Substitutions in a nanobody designed against LptC

The surface this nanobody covers is a patch of beta strands and adjoining loops, where tyrosines lie among acidic side chains and a lysine sits to one side. It belongs to LptC of Pseudomonadota, a periplasmic component of the lipopolysaccharide export machinery. Every structure and every effect on binding described here is computed, not measured.

Target sequence: MFKFFFKLTLLLFLTTGSYLAYLSTNQLEIETSLDSSEKIYSLKNAEFFGSDPDGKLTYKVFSKKAKTESGNSQIILEQVELKYYSDELNDWKISSEKGEMYDDANLLVLSGNVVIKNSSTLRPSLIETEYIEINPNKMTIATNKEVTITLNNNTIEAVGFNATLEKNQIKFRTRNAPISVD

Starting nanobody sequence: QVQLQESGGGLVQPGGSLRLSCAASGFTFDDYPMNWVRQAPGEGREWVSSITPAGSVTYYADSVKGRFTIARDNVKNTLYLLMDSLKSDDTAVYYCARSRHPLRGRIGGIDSWGQGTQVTVSS

Predicted starting complex, target first:
Amino acid sequence: MFKFFFKLTLLLFLTTGSYLAYLSTNQLEIETSLDSSEKIYSLKNAEFFGSDPDGKLTYKVFSKKAKTESGNSQIILEQVELKYYSDELNDWKISSEKGEMYDDANLLVLSGNVVIKNSSTLRPSLIETEYIEINPNKMTIATNKEVTITLNNNTIEAVGFNATLEKNQIKFRTRNAPISVD
Amino acid sequence: QVQLQESGGGLVQPGGSLRLSCAASGFTFDDYPMNWVRQAPGEGREWVSSITPAGSVTYYADSVKGRFTIARDNVKNTLYLLMDSLKSDDTAVYYCARSRHPLRGRIGGIDSWGQGTQVTVSS
Repeated sequence: MFKFFFKLTLLLFLTTGSYLAYLSTNQLEIETSLDSSEKIYSLKNAEFFGSDPDGKLTYKVFSKKAKTESGNSQIILEQVELKYYSDELNDWKISSEKGEMYDDANLLVLSGNVVIKNSSTLRPSLIETEYIEINPNKMTIATNKEVTITLNNNTIEAVGFNATLEKNQIKFRTRNAPISVD
Repeated sequence: QVQLQESGGGLVQPGGSLRLSCAASGFTFDDYPMNWVRQAPGEGREWVSSITPAGSVTYYADSVKGRFTIARDNVKNTLYLLMDSLKSDDTAVYYCARSRHPLRGRIGGIDSWGQGTQVTVSS
């Protein structure tokens, strides 16, 4: 279930997952694009919350800047961090320089120095790529680009990667597994 | 120069199946969402389906959901539309299209189009 970011009103509620906008109200900037005839809304230090069907917090998306146009479900993000808050997944963090949120947050697209990290002391994992598609609710990730996967001090480079994040492990497939890098 | 070339159209009976293909060249195919759009005789263009660059998410118009399947092969730079349970209302020219963002329900944001392939569903 979706959470408020409260700035002005419950009424602009991004509670249903179409828009989960606003945590900090440093300012709401409206910029009108003459070519599109649409208004652009911008938030600084935005946080978006995901909840399970029982309403418990499952993940948070932070971005330093979030932009949206009126009537669009697309949200453009800068300096993005995704963090999980469940006991099963709380060791996973995902960060990037840019992001795009679609489909009531069922699709989060991250690009620019994408880093997926599990800090578990038992099985630390690091995945690095330039582009990734994430469904935060299903905990699935996919890329068609080059990816560097580091598991237990072993490094694998591949092109194409699909994975599901799980407690204490990652289940993944690659399309090509080039020579491992020491 | 972006090039999109559709193929696989034809005449089929109601309930039949077709597979459309779209060969892409002139750009980095797997950097872009891809789309199918159709235009029935005497009508405007209608968005049919979209697929994300990595292929992990697909979207369908309600009129085709459950009957059509979009897919892409990023090694062969080819987009596909598998059409099952075809109806006379599916008769149209089908276009392969590139966009910057995944499309859902509209065709704004398409920056490149193929020439189209005719699909005719007739008893």

Residues are numbered sequentially along each chain, with no antibody scheme. At the start, the binder's CDR1 meets target Asn144 and Lys145, its CDR2 gathers around target Glu133, and its CDR3 lies against target Gln74, Tyr102 and Asp103. Each trial modifies the best design so far, called the reference.

The first trial examines P53N in CDR2, where the proline rests against target Tyr131. Predicted binding is enhanced, and the variant becomes the reference. Asn53 keeps the contact with the tyrosine and adds a backbone hydrogen bond to target Glu133, while binder Val75 comes up against target Arg175. Proline has no backbone NH to donate, so the gain probably comes from freeing the main chain to bond with the glutamate.

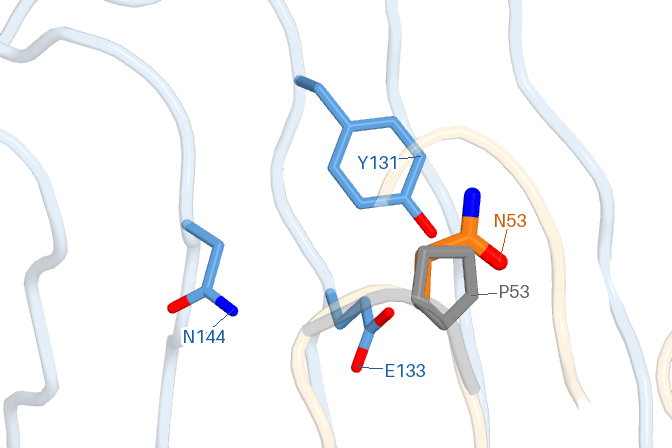
P53N beside target Tyr131, Glu133 and Asn144, with the old side chain gray, the new one orange and the target's residues blue. In every panel, a dashed line is a polar contact in that particular model; the text follows the consensus of the predictions, so the two can differ.

T52R replaces a CDR2 threonine that hydrogen bonds to target Glu133. Modeling suggests that it greatly loosens binding, and the reference stands. The variant cannot be placed on the target with confidence, so its contacts are unknown. Although arginine complements glutamate in charge, it may be too long for the space that threonine occupies.

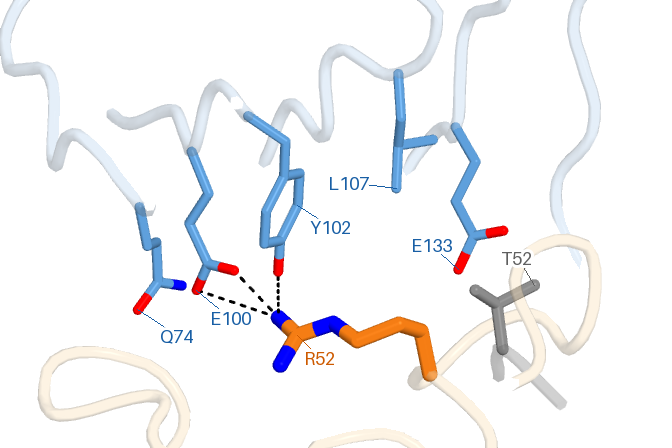
T52R with target Gln74, Glu100, Tyr102, Leu107 and Glu133.

Y59R changes a CDR2 tyrosine that both lies against target Asp103 and hydrogen bonds to it. Relative to the reference, the substitution is predicted to disfavor complex formation, and it is dropped. Arg59 only grazes target Tyr102 and Asp103. New contacts elsewhere, including binder Val57 against target Leu107, apparently cannot make up for the fit of the ring and its hydroxyl.

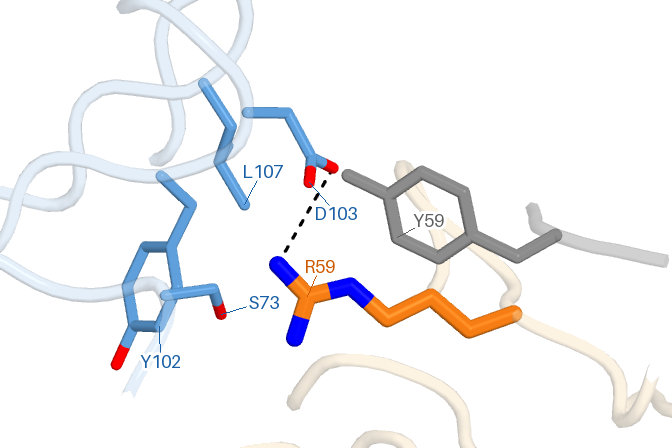
Y59R with target Ser73, Tyr102, Asp103 and Leu107.

Next comes T52I, at the threonine that hydrogen bonds to target Glu133. Computed binding is diminished, so Thr52 stays. Isoleucine makes contact with target Leu107 and Glu133 but has no hydroxyl to offer, and binder Ala54 loses its packing against target Glu133 and Ala142. A small polar residue seems to let this loop sit more closely than a larger nonpolar one does.

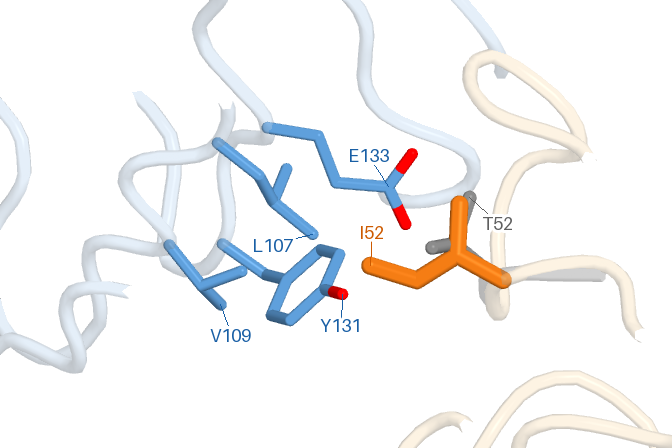
T52I with target Leu107, Val109, Tyr131 and Glu133.

G55V adds a side chain to a CDR2 glycine that only brushes target Glu133. The modeled complex suggests essentially no change in binding, and the reference keeps its glycine. Valine makes the same marginal contact. Binder Ser56 and Val57 gain packing against target Glu133 and Leu107 respectively, while binder Val75 leaves target Arg175. Position 55 is probably tolerant because it engages so little of the target.

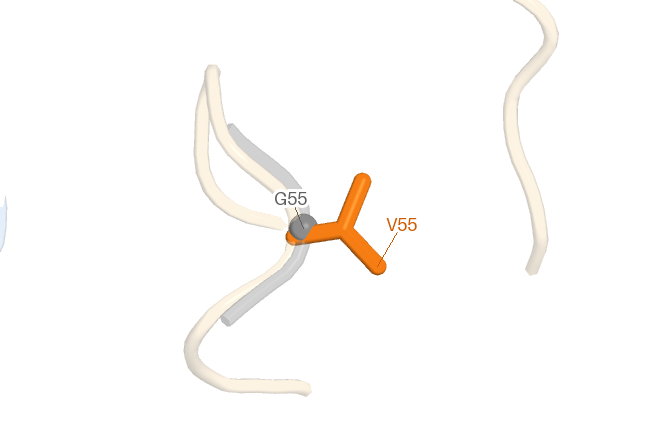
G55V, with no target residue near enough to be drawn.

T52V, N53G and S56G are tried together in CDR2. All three original residues hydrogen bond to target Glu133, and Asn53 also leans on target Tyr131. Relative to the reference, the combination is predicted to strongly disfavor complex formation, and it is set aside. No reliable arrangement of the complex emerges. Removing two hydroxyls may leave the glutamate short of partners, and the glycines may slacken the loop, but the separate effects cannot be told apart.

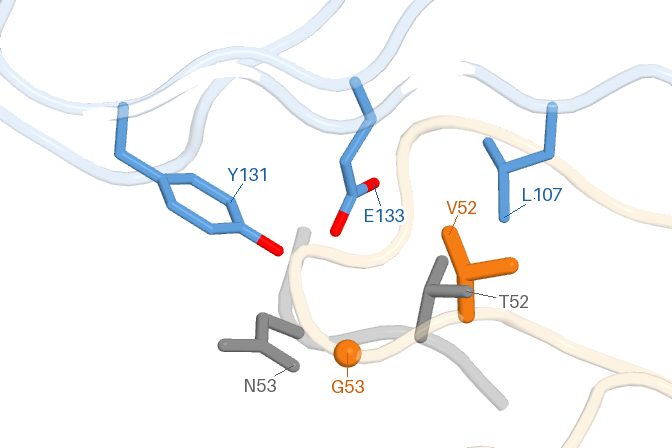
N53G and T52V with target Leu107, Tyr131 and Glu133.

Here Y59K is examined, replacing the tyrosine that packs and hydrogen bonds at target Asp103. Predicted binding is greatly diminished, and Tyr59 remains. This happens even though Lys59 forms a salt bridge with that aspartate and binder Val57 gains contact with target Leu107. Together with Y59R, the result suggests that the shape and hydrogen bonding of tyrosine matter more here than an opposite charge. A flexible lysine gives up both water and mobility to pair, so a salt bridge need not be a net gain.

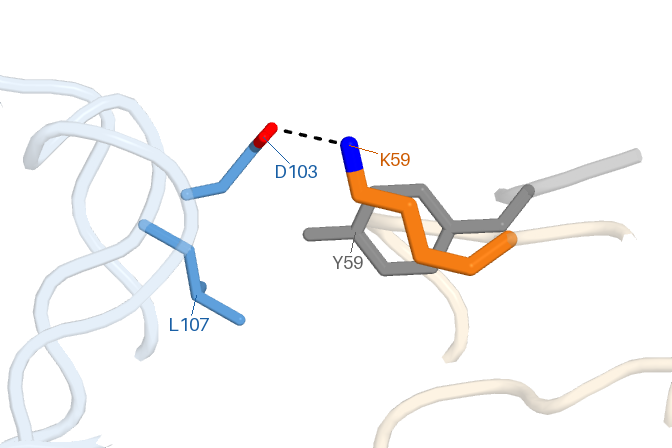
Y59K with target Asp103 and Leu107.

D31Y alters a CDR1 aspartate that forms a salt bridge with target Lys145. The calculation suggests much looser binding than for the reference, and the substitution is discarded. The position of the variant on the target is too uncertain for contacts to be read. Loss of the negative charge facing the lysine is a plausible cause.

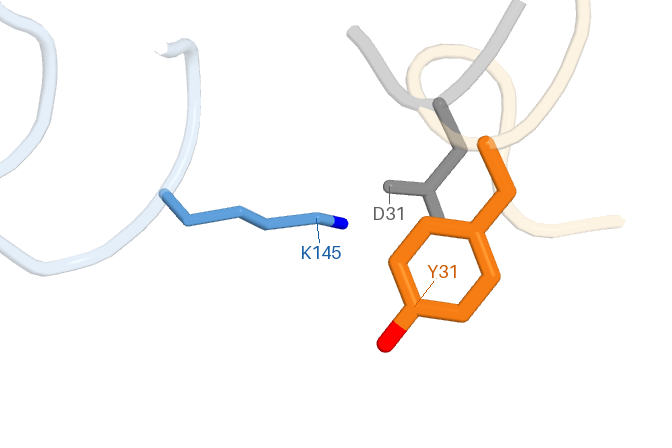
D31Y with target Lys145.

D30S, D31E and N53V change both CDR1 aspartates that pair with target Lys145, along with the asparagine that meets target Tyr131 and Glu133. In the prediction, the set seems to disfavor complex formation, so the reference is unchanged. Glu31 keeps a salt bridge, and Val53 keeps both the packing and the backbone hydrogen bond. Ser30 makes a backbone hydrogen bond with target Asn144 but has no charge for the lysine. Further away, binder Tyr59 loses its hold on target Asp103, and binder Ala54 leaves target Ala142. Any of these losses may contribute, and no single substitution can be blamed.

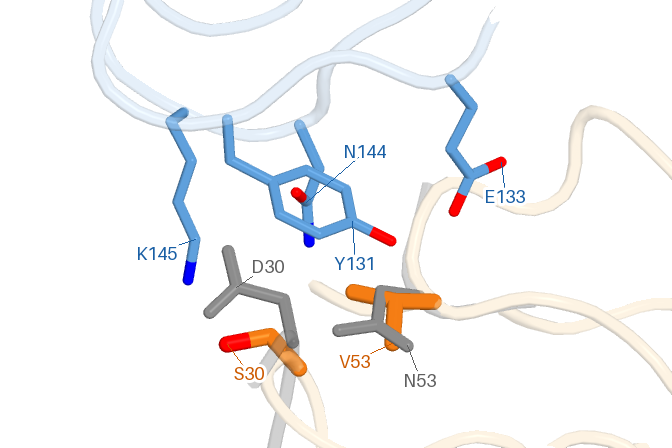
N53V and D30S with target Tyr131, Glu133, Asn144 and Lys145.

The next trial examines P102L, at a CDR3 proline that sits against target Tyr102. Computed binding is enhanced, and Leu102 joins Asn53 in the reference. The leucine still touches the tyrosine and now forms a backbone hydrogen bond with it. Binder His101 trades its hydrogen bond to target Tyr102 for one to target Glu100, binder Arg106 bonds to target Asn72, and binder Val57 meets target Leu107, while binder Val75 loses target Arg175. As at position 53, releasing the backbone from proline may matter as much as the new side chain.

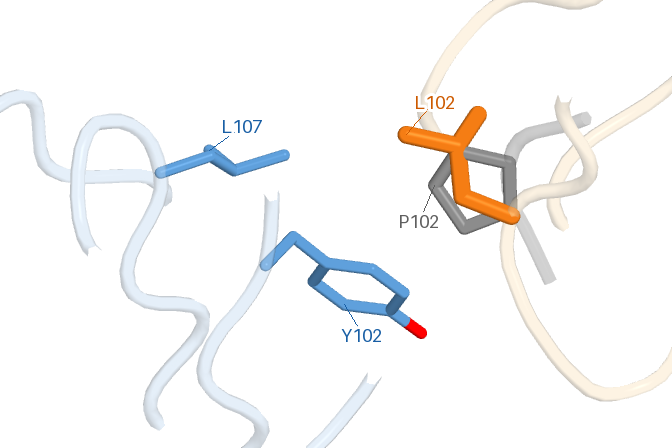
Binder P102L with target Tyr102 and Leu107.

N53P, H101R and R106Y span CDR2 and CDR3. In the reference, binder Asn53 hydrogen bonds to target Tyr131 and Glu133, His101 to target Glu100, and Arg106 to target Asn72. The modeled complex suggests that the trio loosens binding sharply, and it is not carried forward. Arg101 lies against target Ile76 and forms a salt bridge with target Glu100, but Pro53 loses both hydrogen bonds and Tyr106 scarcely reaches target Gly71 and Asn72. Restoring proline undoes an earlier gain and is a likely contributor, though this trial does not isolate it.

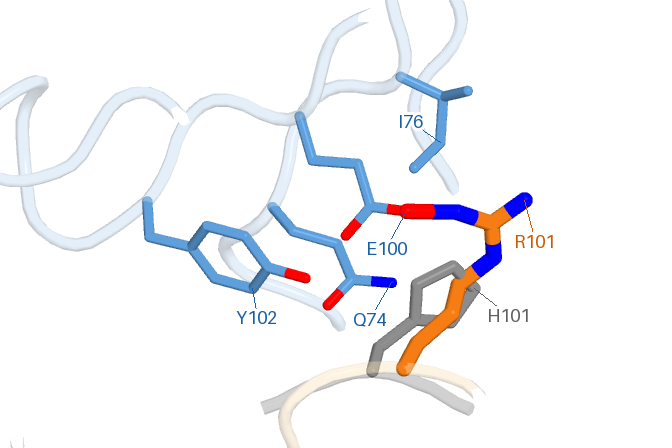
H101R with target Gln74, Ile76, Glu100 and Tyr102.

R104M replaces a CDR3 arginine that is salt bridged to target Asp103. Relative to the reference, it is predicted to leave complex formation about the same, and it is not adopted in this trial. Methionine lies against target Tyr102 and Asp103, while binder Arg106 loses its bond to target Asn72. The new packing may roughly repay the lost polar contacts.

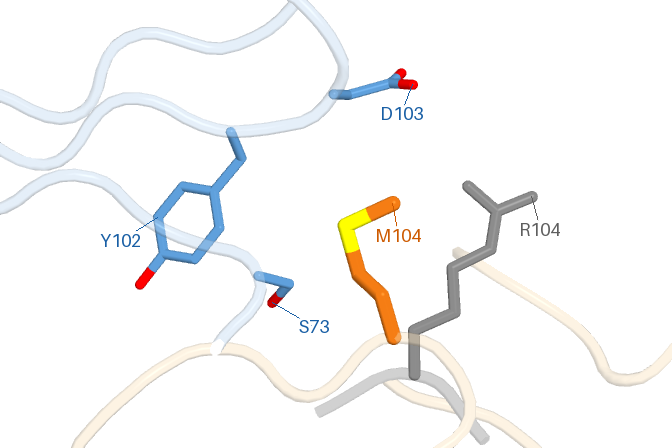
R104M with target Ser73, Tyr102 and Asp103.

Now T52V, N53Y and A54D are examined together. Each original residue hydrogen bonds to target Glu133; Asn53 also bonds to target Tyr131, and Ala54 nestles against target Thr143 and Asn144. Predicted binding is severely diminished, and the reference holds. There is no trustworthy model of this complex. One can only infer that a lost hydroxyl, a bulky ring and a new negative charge beside the glutamate suit this close-fitting loop poorly in combination.

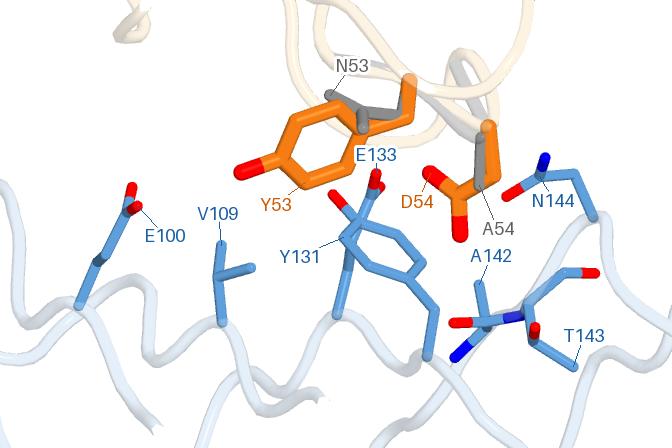
N53Y and A54D, laid onto the earlier design's pose, with target Glu100, Val109, Tyr131, Glu133, Ala142, Thr143 and Asn144.

G55A, H101R and R104M change the glycine that skims target Glu133, the histidine bonded to target Glu100 and the arginine paired with target Asp103. The modeled complex suggests that they tighten binding, and all three enter the reference. Ala55 remains at the margin, and Met104 rests on the aspartate. Arg101 packs against target Ile76 and Glu100 and forms a salt bridge with the latter. Since R104M alone and G55V changed little, Arg101 is a plausible source of the gain, its long chain supplying both packing and charge. It is not tested alone, however, and it also occurs in an unfavorable combination, so the credit belongs to the set.

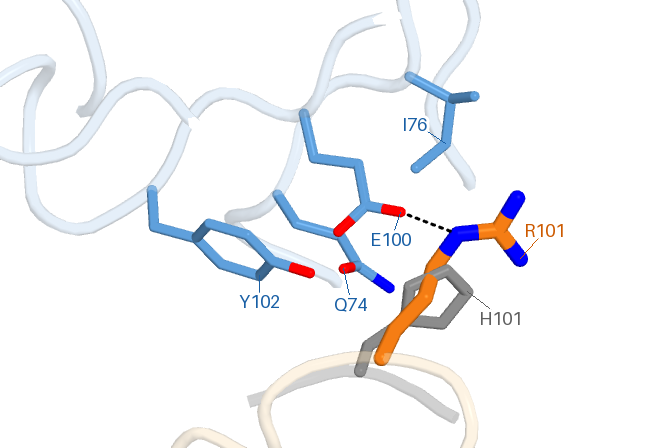
H101R among target Gln74, Ile76, Glu100 and Tyr102.

T28W, D31Y and S56H involve CDR1 and CDR2. Binder Thr28 lightly touches target Lys145, Asp31 forms a salt bridge with it, and Ser56 hydrogen bonds to target Glu133 through both backbone and side chain. Relative to the reference, the group is predicted to strongly disfavor complex formation, and it is rejected. Trp28 finds no consistent partner, and Tyr31 lies against the lysine without pairing with its charge. His56 keeps the backbone bond and reaches target Thr140, Ile141 and Ala142, hydrogen bonding to the threonine, but gives up the side-chain bond to the glutamate. Binder Asp30 also loses contacts with target Asn144, and binder Asn53 its hydrogen bond to target Tyr131. D31Y, very costly on its own earlier, probably contributes; the effects of the other two are unresolved.

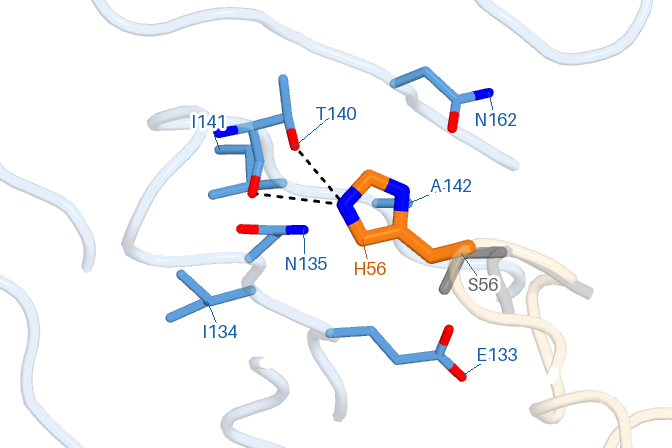
S56H with target Glu133, Ile134, Asn135, Thr140, Ile141, Ala142 and Asn162.

The best design overall carries P53N, G55A, H101R, P102L and R104M. Its interface is modeled with confidence, and its predicted binding is far better than that of the starting nanobody.

Final sequence: QVQLQESGGGLVQPGGSLRLSCAASGFTFDDYPMNWVRQAPGEGREWVSSITNAASVTYYADSVKGRFTIARDNVKNTLYLLMDSLKSDDTAVYYCARSRRLLMGRIGGIDSWGQGTQVTVSS

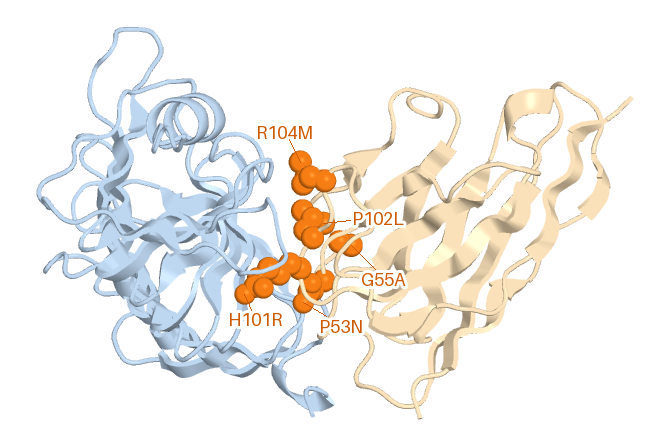
The whole final complex, with the target pale blue, the binder pale orange and the side chains that differ from the start as orange spheres.

For this face of LptC, the predictions favor a compact CDR2 that surrounds target Glu133 with hydrogen bonds: small hydroxyl side chains at binder positions 52 and 56, and backbone bonds from Asn53 and Ala54. On one flank they favor acidic residues at binder positions 30 and 31, facing target Lys145. On the other they favor binder Tyr59 on target Asp103 and binder Leu102 on target Tyr102, with binder Arg101, as part of a combination, reaching target Ile76 and Glu100. Binder positions 55 and 104 appear more forgiving. The features that the predictions advise against are proline at binder position 53 or 102, a larger side chain at 52, a basic residue at 59, tyrosine at 31, and combined changes that strip hydrogen bonds from target Glu133.